Student: My target is the sulfur carrier protein from Marinagarivorans, and my binder is a nanobody, numbered sequentially along its chain.

Target: MTTTINISINGERQDTAENNLAKLIATLNTGDQYAVARNGEFVPKRLHEETVLEDGDTLDIVTPVGGG

Starting design: DVQLVESGGGLVQAGGSLRLSCAASGFTDDNSLLYWGRQAPGKGREWVSGIFVIDGSPAYASSVKGRFTISRDNAKNTLYLQMNNLKPEDTALYYCVKLDLGSPDSKSPKDDFAYWGQGTQVTVSS

Predicted starting complex, target first:
Amino acid sequence: MTTTINISINGERQDTAENNLAKLIATLNTGDQYAVARNGEFVPKRLHEETVLEDGDTLDIVTPVGGG
Amino acid sequence: DVQLVESGGGLVQAGGSLRLSCAASGFTDDNSLLYWGRQAPGKGREWVSGIFVIDGSPAYASSVKGRFTISRDNAKNTLYLQMNNLKPEDTALYYCVKLDLGSPDSKSPKDDFAYWGQGTQVTVSS
């Protein structure tokens, strides 16, 4: 059974069936250099695999290059 | 060992400006984010602004974009946050953090994912 959650990524809300942070990030084209903040707090990369997203979570994905 | 020491906080009236400094030592340029976070009374912590150490790229949270400017000097030892047009909601303890963005296979010290400063208080009166 697959349950969707509603999250915000960089201010845009979306529905996803993926609640594992590491797996969600793997579906995005972030490259190798990025930082991810969950609900305002950065999550170290070593913790991404054990971070379970919840409905209503807000993610900021910050990268060094690209149009802001 | 990594040390982060914040300074520059204080009491300022709304509309005013402050410049925060974070003296950072004990590391070489690596794949890290140097950033300012803040925590207001009764609220959770939130990131404010950061710089990627490798290339100097800045980042800003939406609440401060256009008002705050982050910079790092050429000696790579001090992170600055210029805060302009301050508002009462900017009142918080501001702290500096070095967040490791690199591979987990590093032979770093045992606390190798983040290093934290003690914080400097900013109070904006209305």

How does it sit?

Tutor: The structures and binding effects here, however plausible, are computed rather than measured. The binder's L33, Y35, W47 and L99 gather around target F42. Framework W47 also hydrogen-bonds to target G40 and D60, and framework R45 forms a salt bridge with target E41. In CDR2, F52 lies against target Y34, V62, T63 and P64.

Student: The first step combines L33M, Y35S, I54Y and L101M. L33 and Y35 touch target F42, I54 grazes target Q33, and L101 contacts target A35 and K45. Would ordering this give me a better binder?

Tutor: No, a far worse one is predicted, with no reliable pose. Shrinking Y35 to serine may uncover target F42, but the mutations cannot be judged separately.

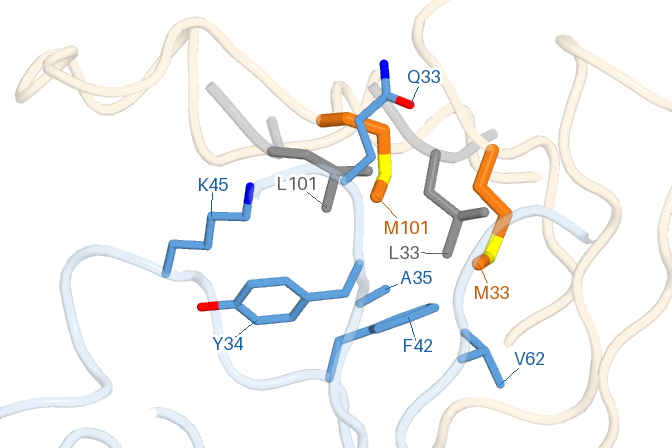
L101M and L33M near target A35, F42 and K45, with old side chains gray, new ones orange and target residues blue. Each close-up shows one of several predicted models, with close polar atoms joined by dashes; the text follows the consensus of the predictions, so the two can differ.

Student: Do Y35L and S57W compromise binding? Y35 rests on target F42, and S57 on target P64.

Tutor: Yes, binding is predicted to fall. L35 still meets target F42 and W57 reaches target P64 and V65, but the pose shifts. Binder L33 leaves target F42, and W47 loses its backbone bond to target G40. The bulky tryptophan may push the binder out of place.

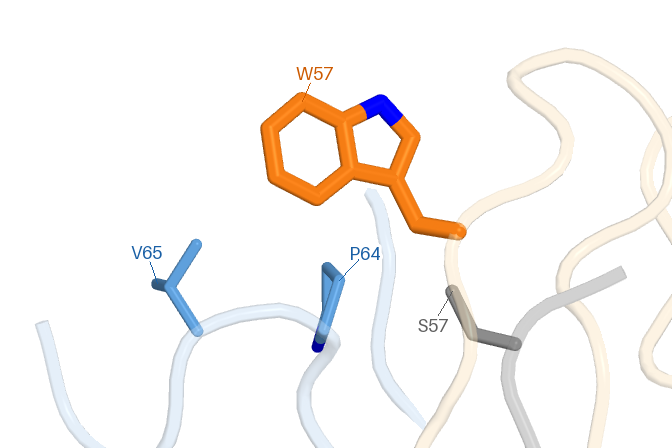
S57W beside target P64 and V65.

Student: Can I order Y35R, F52R, I54V and S57T without losing binding? The old residues meet target F42, the patch around V62, the edge of Q33, and P64, respectively.

Tutor: No, predicted binding drops sharply, and no dependable pose emerges. Charged arginines probably suit these largely nonpolar surfaces poorly.

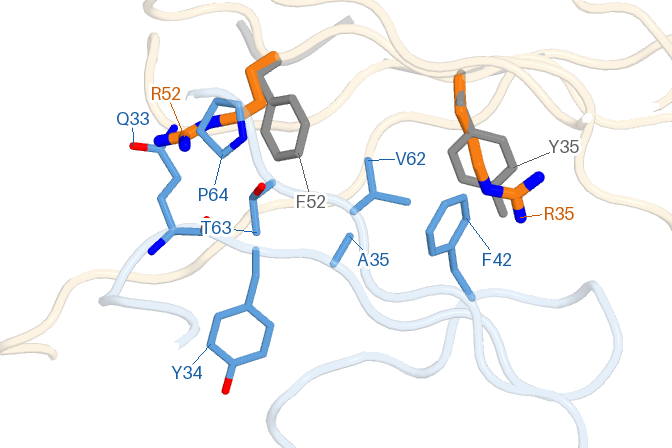
F52R and Y35R laid onto the parent's pose, near target F42, V62 and P64.

Student: Would F52I, S57D, L101V and F113V be preferred over the parent? F52 and S57 share target P64, L101 touches target A35 and K45, and F113 has no lasting contact.

Tutor: No, the parent is predicted to bind far better. The variant's placement is uncertain, though smaller side chains at 52 and 101 could leave gaps.

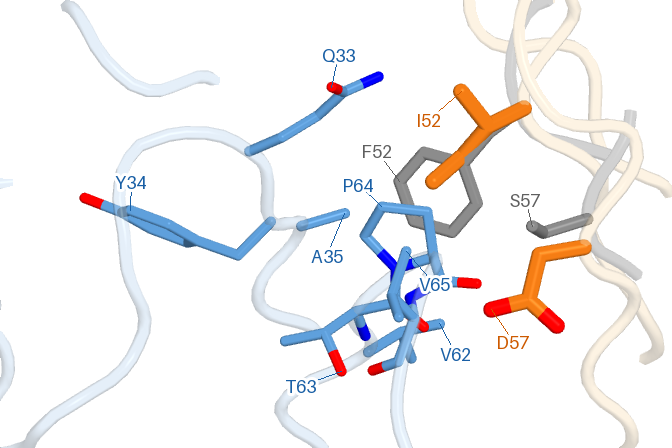
F52I and S57D laid onto the parent's pose, near target Y34, V62 and P64.

Student: N31 hydrogen-bonds to target Q33, which I54 brushes, while Y35 and F52 cover target F42 and the V62 patch. After N31Y, Y35W, F52W and I54P, is binding more or less avid?

Tutor: Much less avid, the prediction suggests, with no settled pose. Larger rings may crowd the interface, and proline may distort CDR2.

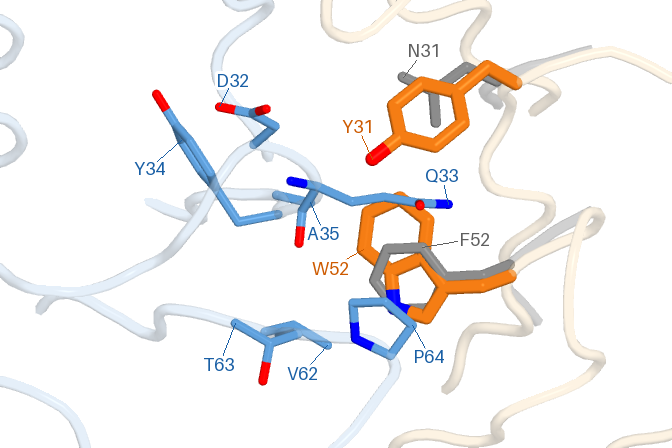
F52W and N31Y laid onto the parent's pose, near target Q33, Y34 and V62.

Student: Is F52L with G56D a stronger binder? F52 spans target Y34 and V62 through P64, while G56 makes no regular contact.

Tutor: No, it is predicted to be about equivalent, so the parent stays. L52 keeps target V62 through P64 but misses Y34, and D56 stays clear. Binder D55 gains target P64 as W47 loses target V62. Leucine apparently covers enough of the patch here.

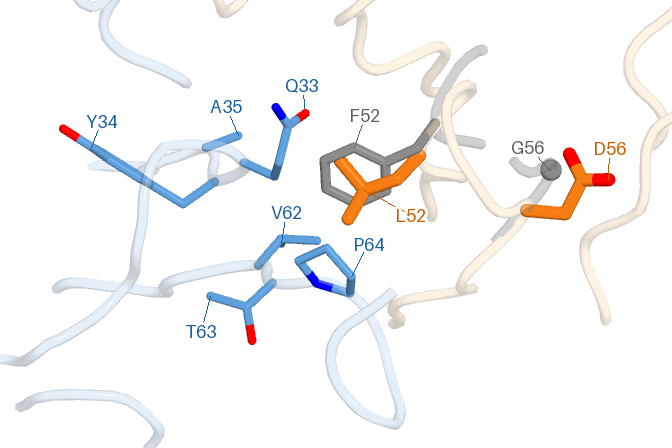
F52L and G56D, with target Y34, V62, T63 and P64.

Student: Would ordering N31T, F52M, L99V and F113Q give me a better binder? N31 bonds to target Q33, F52 covers the V62 patch, L99 touches target F42 and P44, and F113 is unengaged.

Tutor: No, a worse one is expected. M52 trades target Y34 for Q33, while T31, V99 and Q113 make no sustained contact. The shorter side chains at 31 and 99 probably cannot reach their partners.

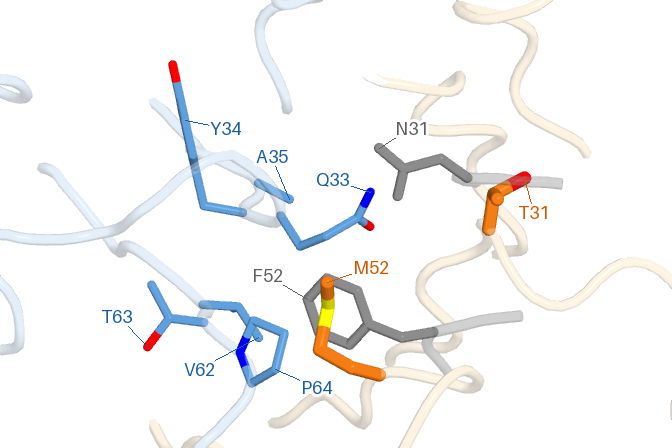
F52M and N31T near target Q33, V62 and P64.

Student: Do L33F and S57T compromise binding? L33 touches target F42, and S57 target P64.

Tutor: No, they are a predicted improvement and become the parent. F33 reaches target A35 and V62 as well as F42. T57 keeps target P64 and hydrogen-bonds to the backbone of target V65. The ring plausibly fills nonpolar space while the hydroxyl steadies CDR2, though neither mutation is isolated.

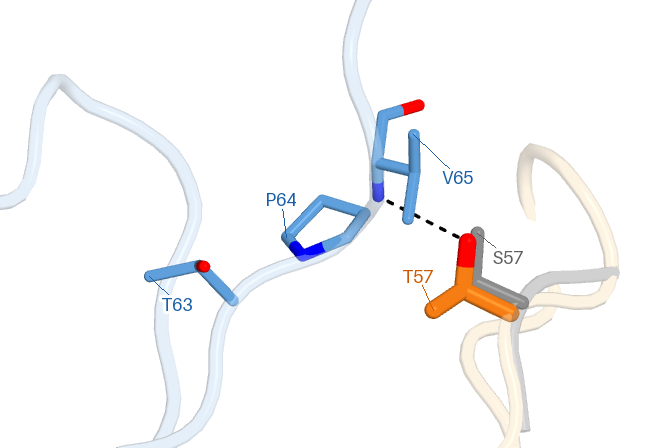
S57T beside target T63, P64 and V65.

Student: Can I order T57R and D100L without losing binding? T57 holds target P64 and V65, and D100 has no stable contact.

Tutor: No, binding likely drops in the prediction. R57 still touches target P64, but the backbone bond disappears and L100 adds no contact. A short hydroxyl side chain seems better placed for that bond.

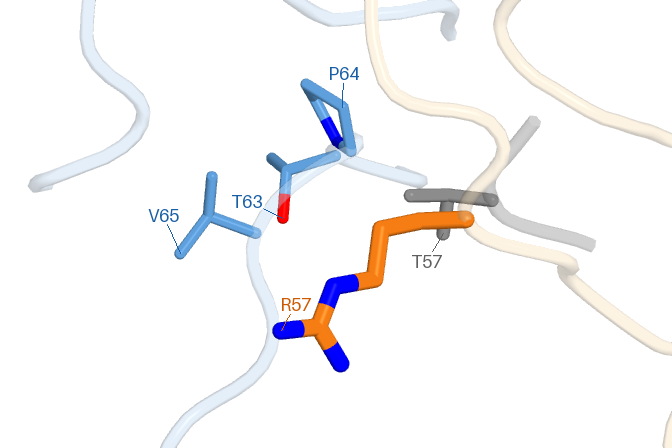
T57R beside target T63, P64 and V65.

Student: Would F33R, D55E, L99I and K107R be preferred? F33 and L99 flank target F42, D55 skims target P64 and V65, and K107 is unengaged.

Tutor: No, the parent is computed to bind far better, and the variant finds no convincing pose. Burying a charge at 33 is a plausible cause.

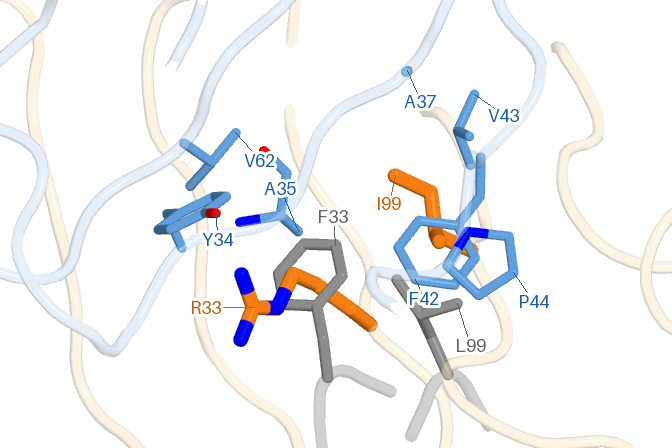
F33R and L99I near target A35, F42, P44 and V62.

Student: After F52R and L101V, is binding more or less avid? F52 covers the V62 patch, and L101 rests on target A35.

Tutor: Much less avid, by prediction, again without a trustworthy pose. Arginine probably mismatches that patch, though valine may contribute too.

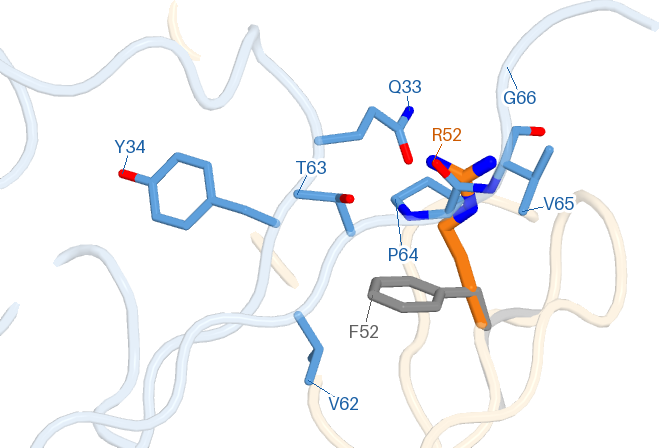
F52R laid onto the parent's pose, near target Y34, V62 and P64.

Student: Is Y35M with L101Y stronger? The old residues touch target F42 and A35, respectively.

Tutor: No, it is predicted to be far weaker. M35 retains target F42, and Y101 leaves target A35 while bonding to target Q33 and K45. Binder L99 loses target P44, and binder R45 packs less against target E41. The new hydrogen bonds apparently cannot make up for disturbed packing.

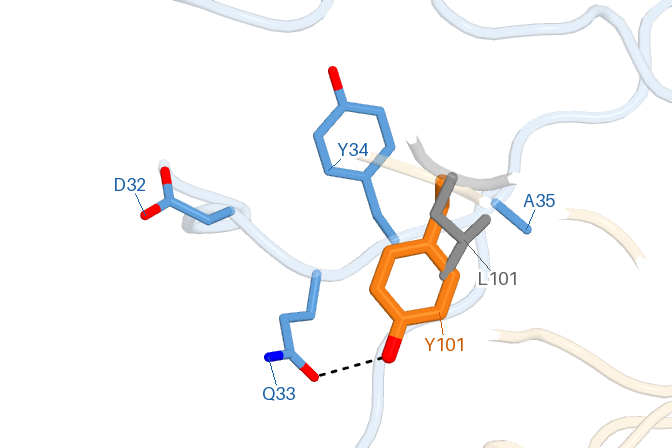
L101Y near target Q33, Y34 and A35.

Student: Would ordering F33Y and Y35F give me a better binder? Both old rings touch target F42, and F33 also meets target A35 and V62.

Tutor: No, a far worse one is predicted, with no reliable pose. This only moves a hydroxyl between rings. It may be unwelcome at 33, needed at 35, or both.

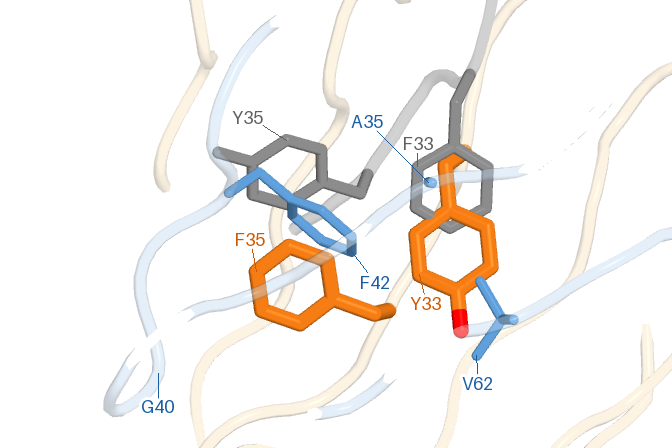
F33Y and Y35F near target A35, G40, F42 and V62.

Student: Do Y35R and D112K compromise binding? Y35 lies on target F42, and D112 forms a salt bridge with target R46.

Tutor: Yes, severely in the prediction, leaving the pose uncertain. Lysine could repel target R46, while arginine puts charge against a nonpolar ring.

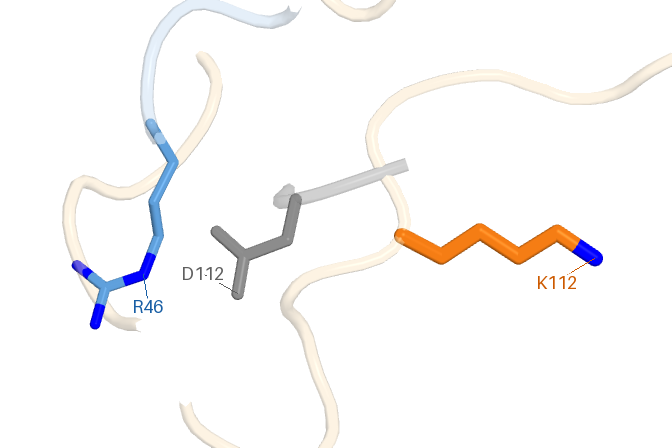
D112K laid onto the parent's pose, near target R46.

Student: Can I order F33L, F52L, T57S and L99M without losing binding? F33 and F52 share target V62, T57 bonds to target V65, and L99 touches target F42 and P44.

Tutor: No, binding is expected to drop. L33 loses target V62, L52 loses target Y34, and M99 loses target P44. S57 keeps the backbone bond, so serine can make it too. Thinner nonpolar packing probably outweighs small gains elsewhere.

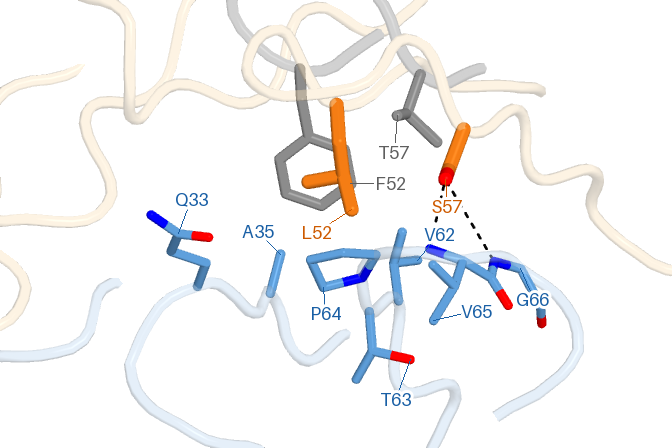
F52L and T57S near target V62, P64 and V65.

Student: Would D55L, T57V, L101W and D112F be preferred? D55 grazes target P64 and V65, T57 bonds to V65, L101 touches target A35, and D112 pairs with target R46.

Tutor: No, the parent is predicted to bind far better. L55 and V57 touch target P64, W101 spreads over target Y34, A35 and K45, and F112 meets target K45 and R46. The added bulk seemingly cannot replace the hydrogen bond and salt bridge.

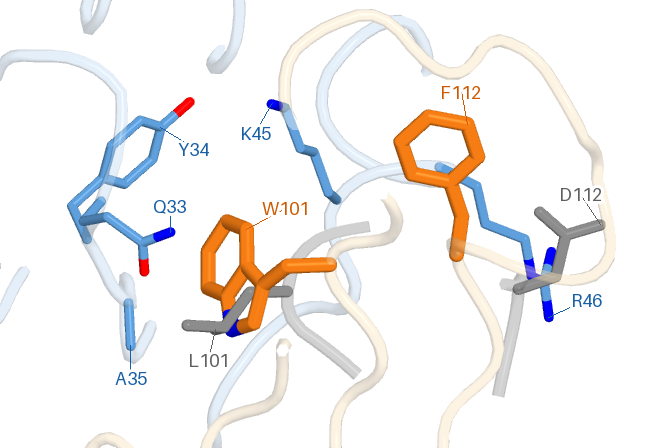
L101W and D112F near target Y34, A35, K45 and R46.

Student: After F33I, Y35I, I54Q and K107Q, is binding more or less avid? F33 and Y35 share target F42, I54 brushes target Q33, and K107 is unengaged.

Tutor: Less avid, the prediction suggests. I35 keeps target F42, but I33 holds only target A35, and the glutamines hardly engage. Binder F52 loses target Y34, and T57 its backbone bond. Branched side chains may fill this space less well than rings.

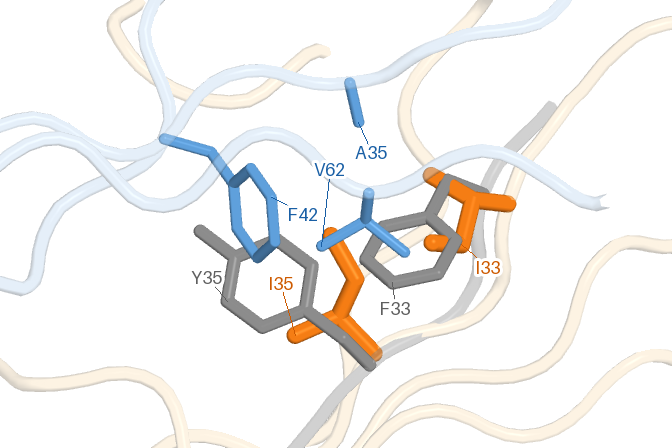
F33I and Y35I near target A35, F42 and V62.

Student: Is D55Y, A59I, S108D and D112S a stronger combination? D55 skims target P64 and V65, A59 touches target V62, S108 is unengaged, and D112 pairs with target R46.

Tutor: Yes, it is predicted to be stronger and becomes the parent. Y55 lies against target Q33, P64 and V65, I59 keeps target V62, and D108 stays clear. S112 trades the salt bridge for hydrogen bonds involving the backbone at target K45 and R46. Binder F113 gains target R46, while L101 leaves target A35. Broader CDR2 packing and a resettled CDR3 may both help.

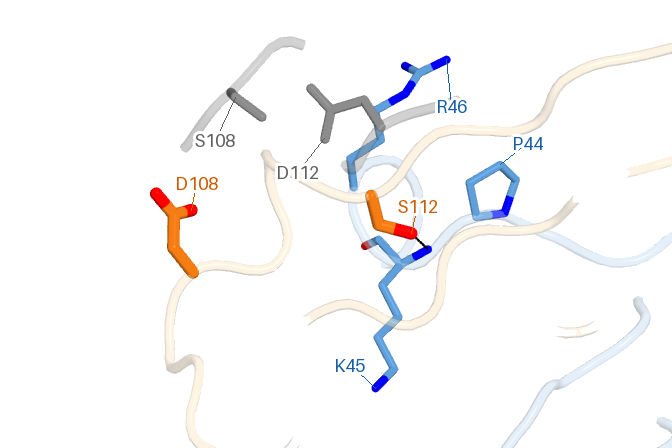
D112S and S108D near target P44, K45 and R46, with the old binder laid onto the new pose.

Student: Would ordering D100P, G102K, F113Q and A114D give me a better binder? D100 and G102 lack stable contacts, F113 rests on target R46, and A114 grazes target P44.

Tutor: Yes, a better one is predicted, and these are kept. D114 touches target P44 and forms a salt bridge with target R46. P100 stays clear, while K102 and Q113 only brush the target. Binder P104 gains target K45 and R46 as S112 releases K45. The new charge pair may help, and proline may stiffen CDR3, but neither is isolated.

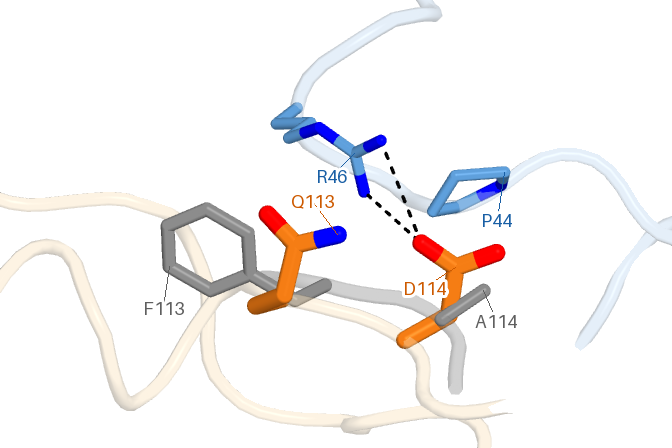
A114D and F113Q near target P44 and R46.

Student: Which design is best overall?

Tutor: That one, with a confidently modelled interface and far better predicted binding than the start. It carries L33F, D55Y, S57T, A59I, D100P, G102K, S108D, D112S, F113Q and A114D.

Final design: DVQLVESGGGLVQAGGSLRLSCAASGFTDDNSFLYWGRQAPGKGREWVSGIFVIYGTPIYASSVKGRFTISRDNAKNTLYLQMNNLKPEDTALYYCVKLPLKSPDSKDPKDSQDYWGQGTQVTVSS

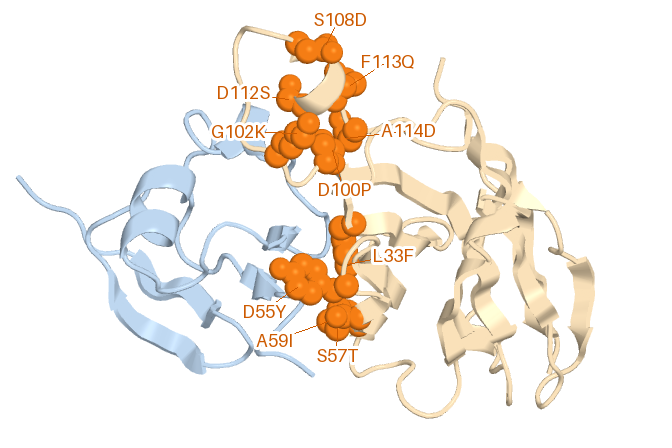
The final complex, with the target pale blue, the binder pale orange and side chains that differ from the start as orange spheres.

Student: So what does this target want from a binder?

Tutor: The predictions favor nonpolar cover around target F42, supplied by the binder's F33, Y35, W47 and L99. Every variant changing Y35, L99 or L101 fares worse, though always alongside other mutations. Along target V62 through V65, they favor F52, Y55 and I59, with a small hydroxyl side chain at 57 to bond to the backbone.

Polar contacts complete the modelled interface: binder N31 with target Q33, R45 with target E41, and W47 with target G40 and D60. At target K45 and R46, the predictions favor backbone bonds from L101 and S112, packing from P104, and an acidic partner such as D114.

They argue against arginine at binder positions 33, 35 and 52, lysine at 112, and bulky replacements at 57 or 101. Because mutations come in groups, these are leads about single residues rather than settled rules.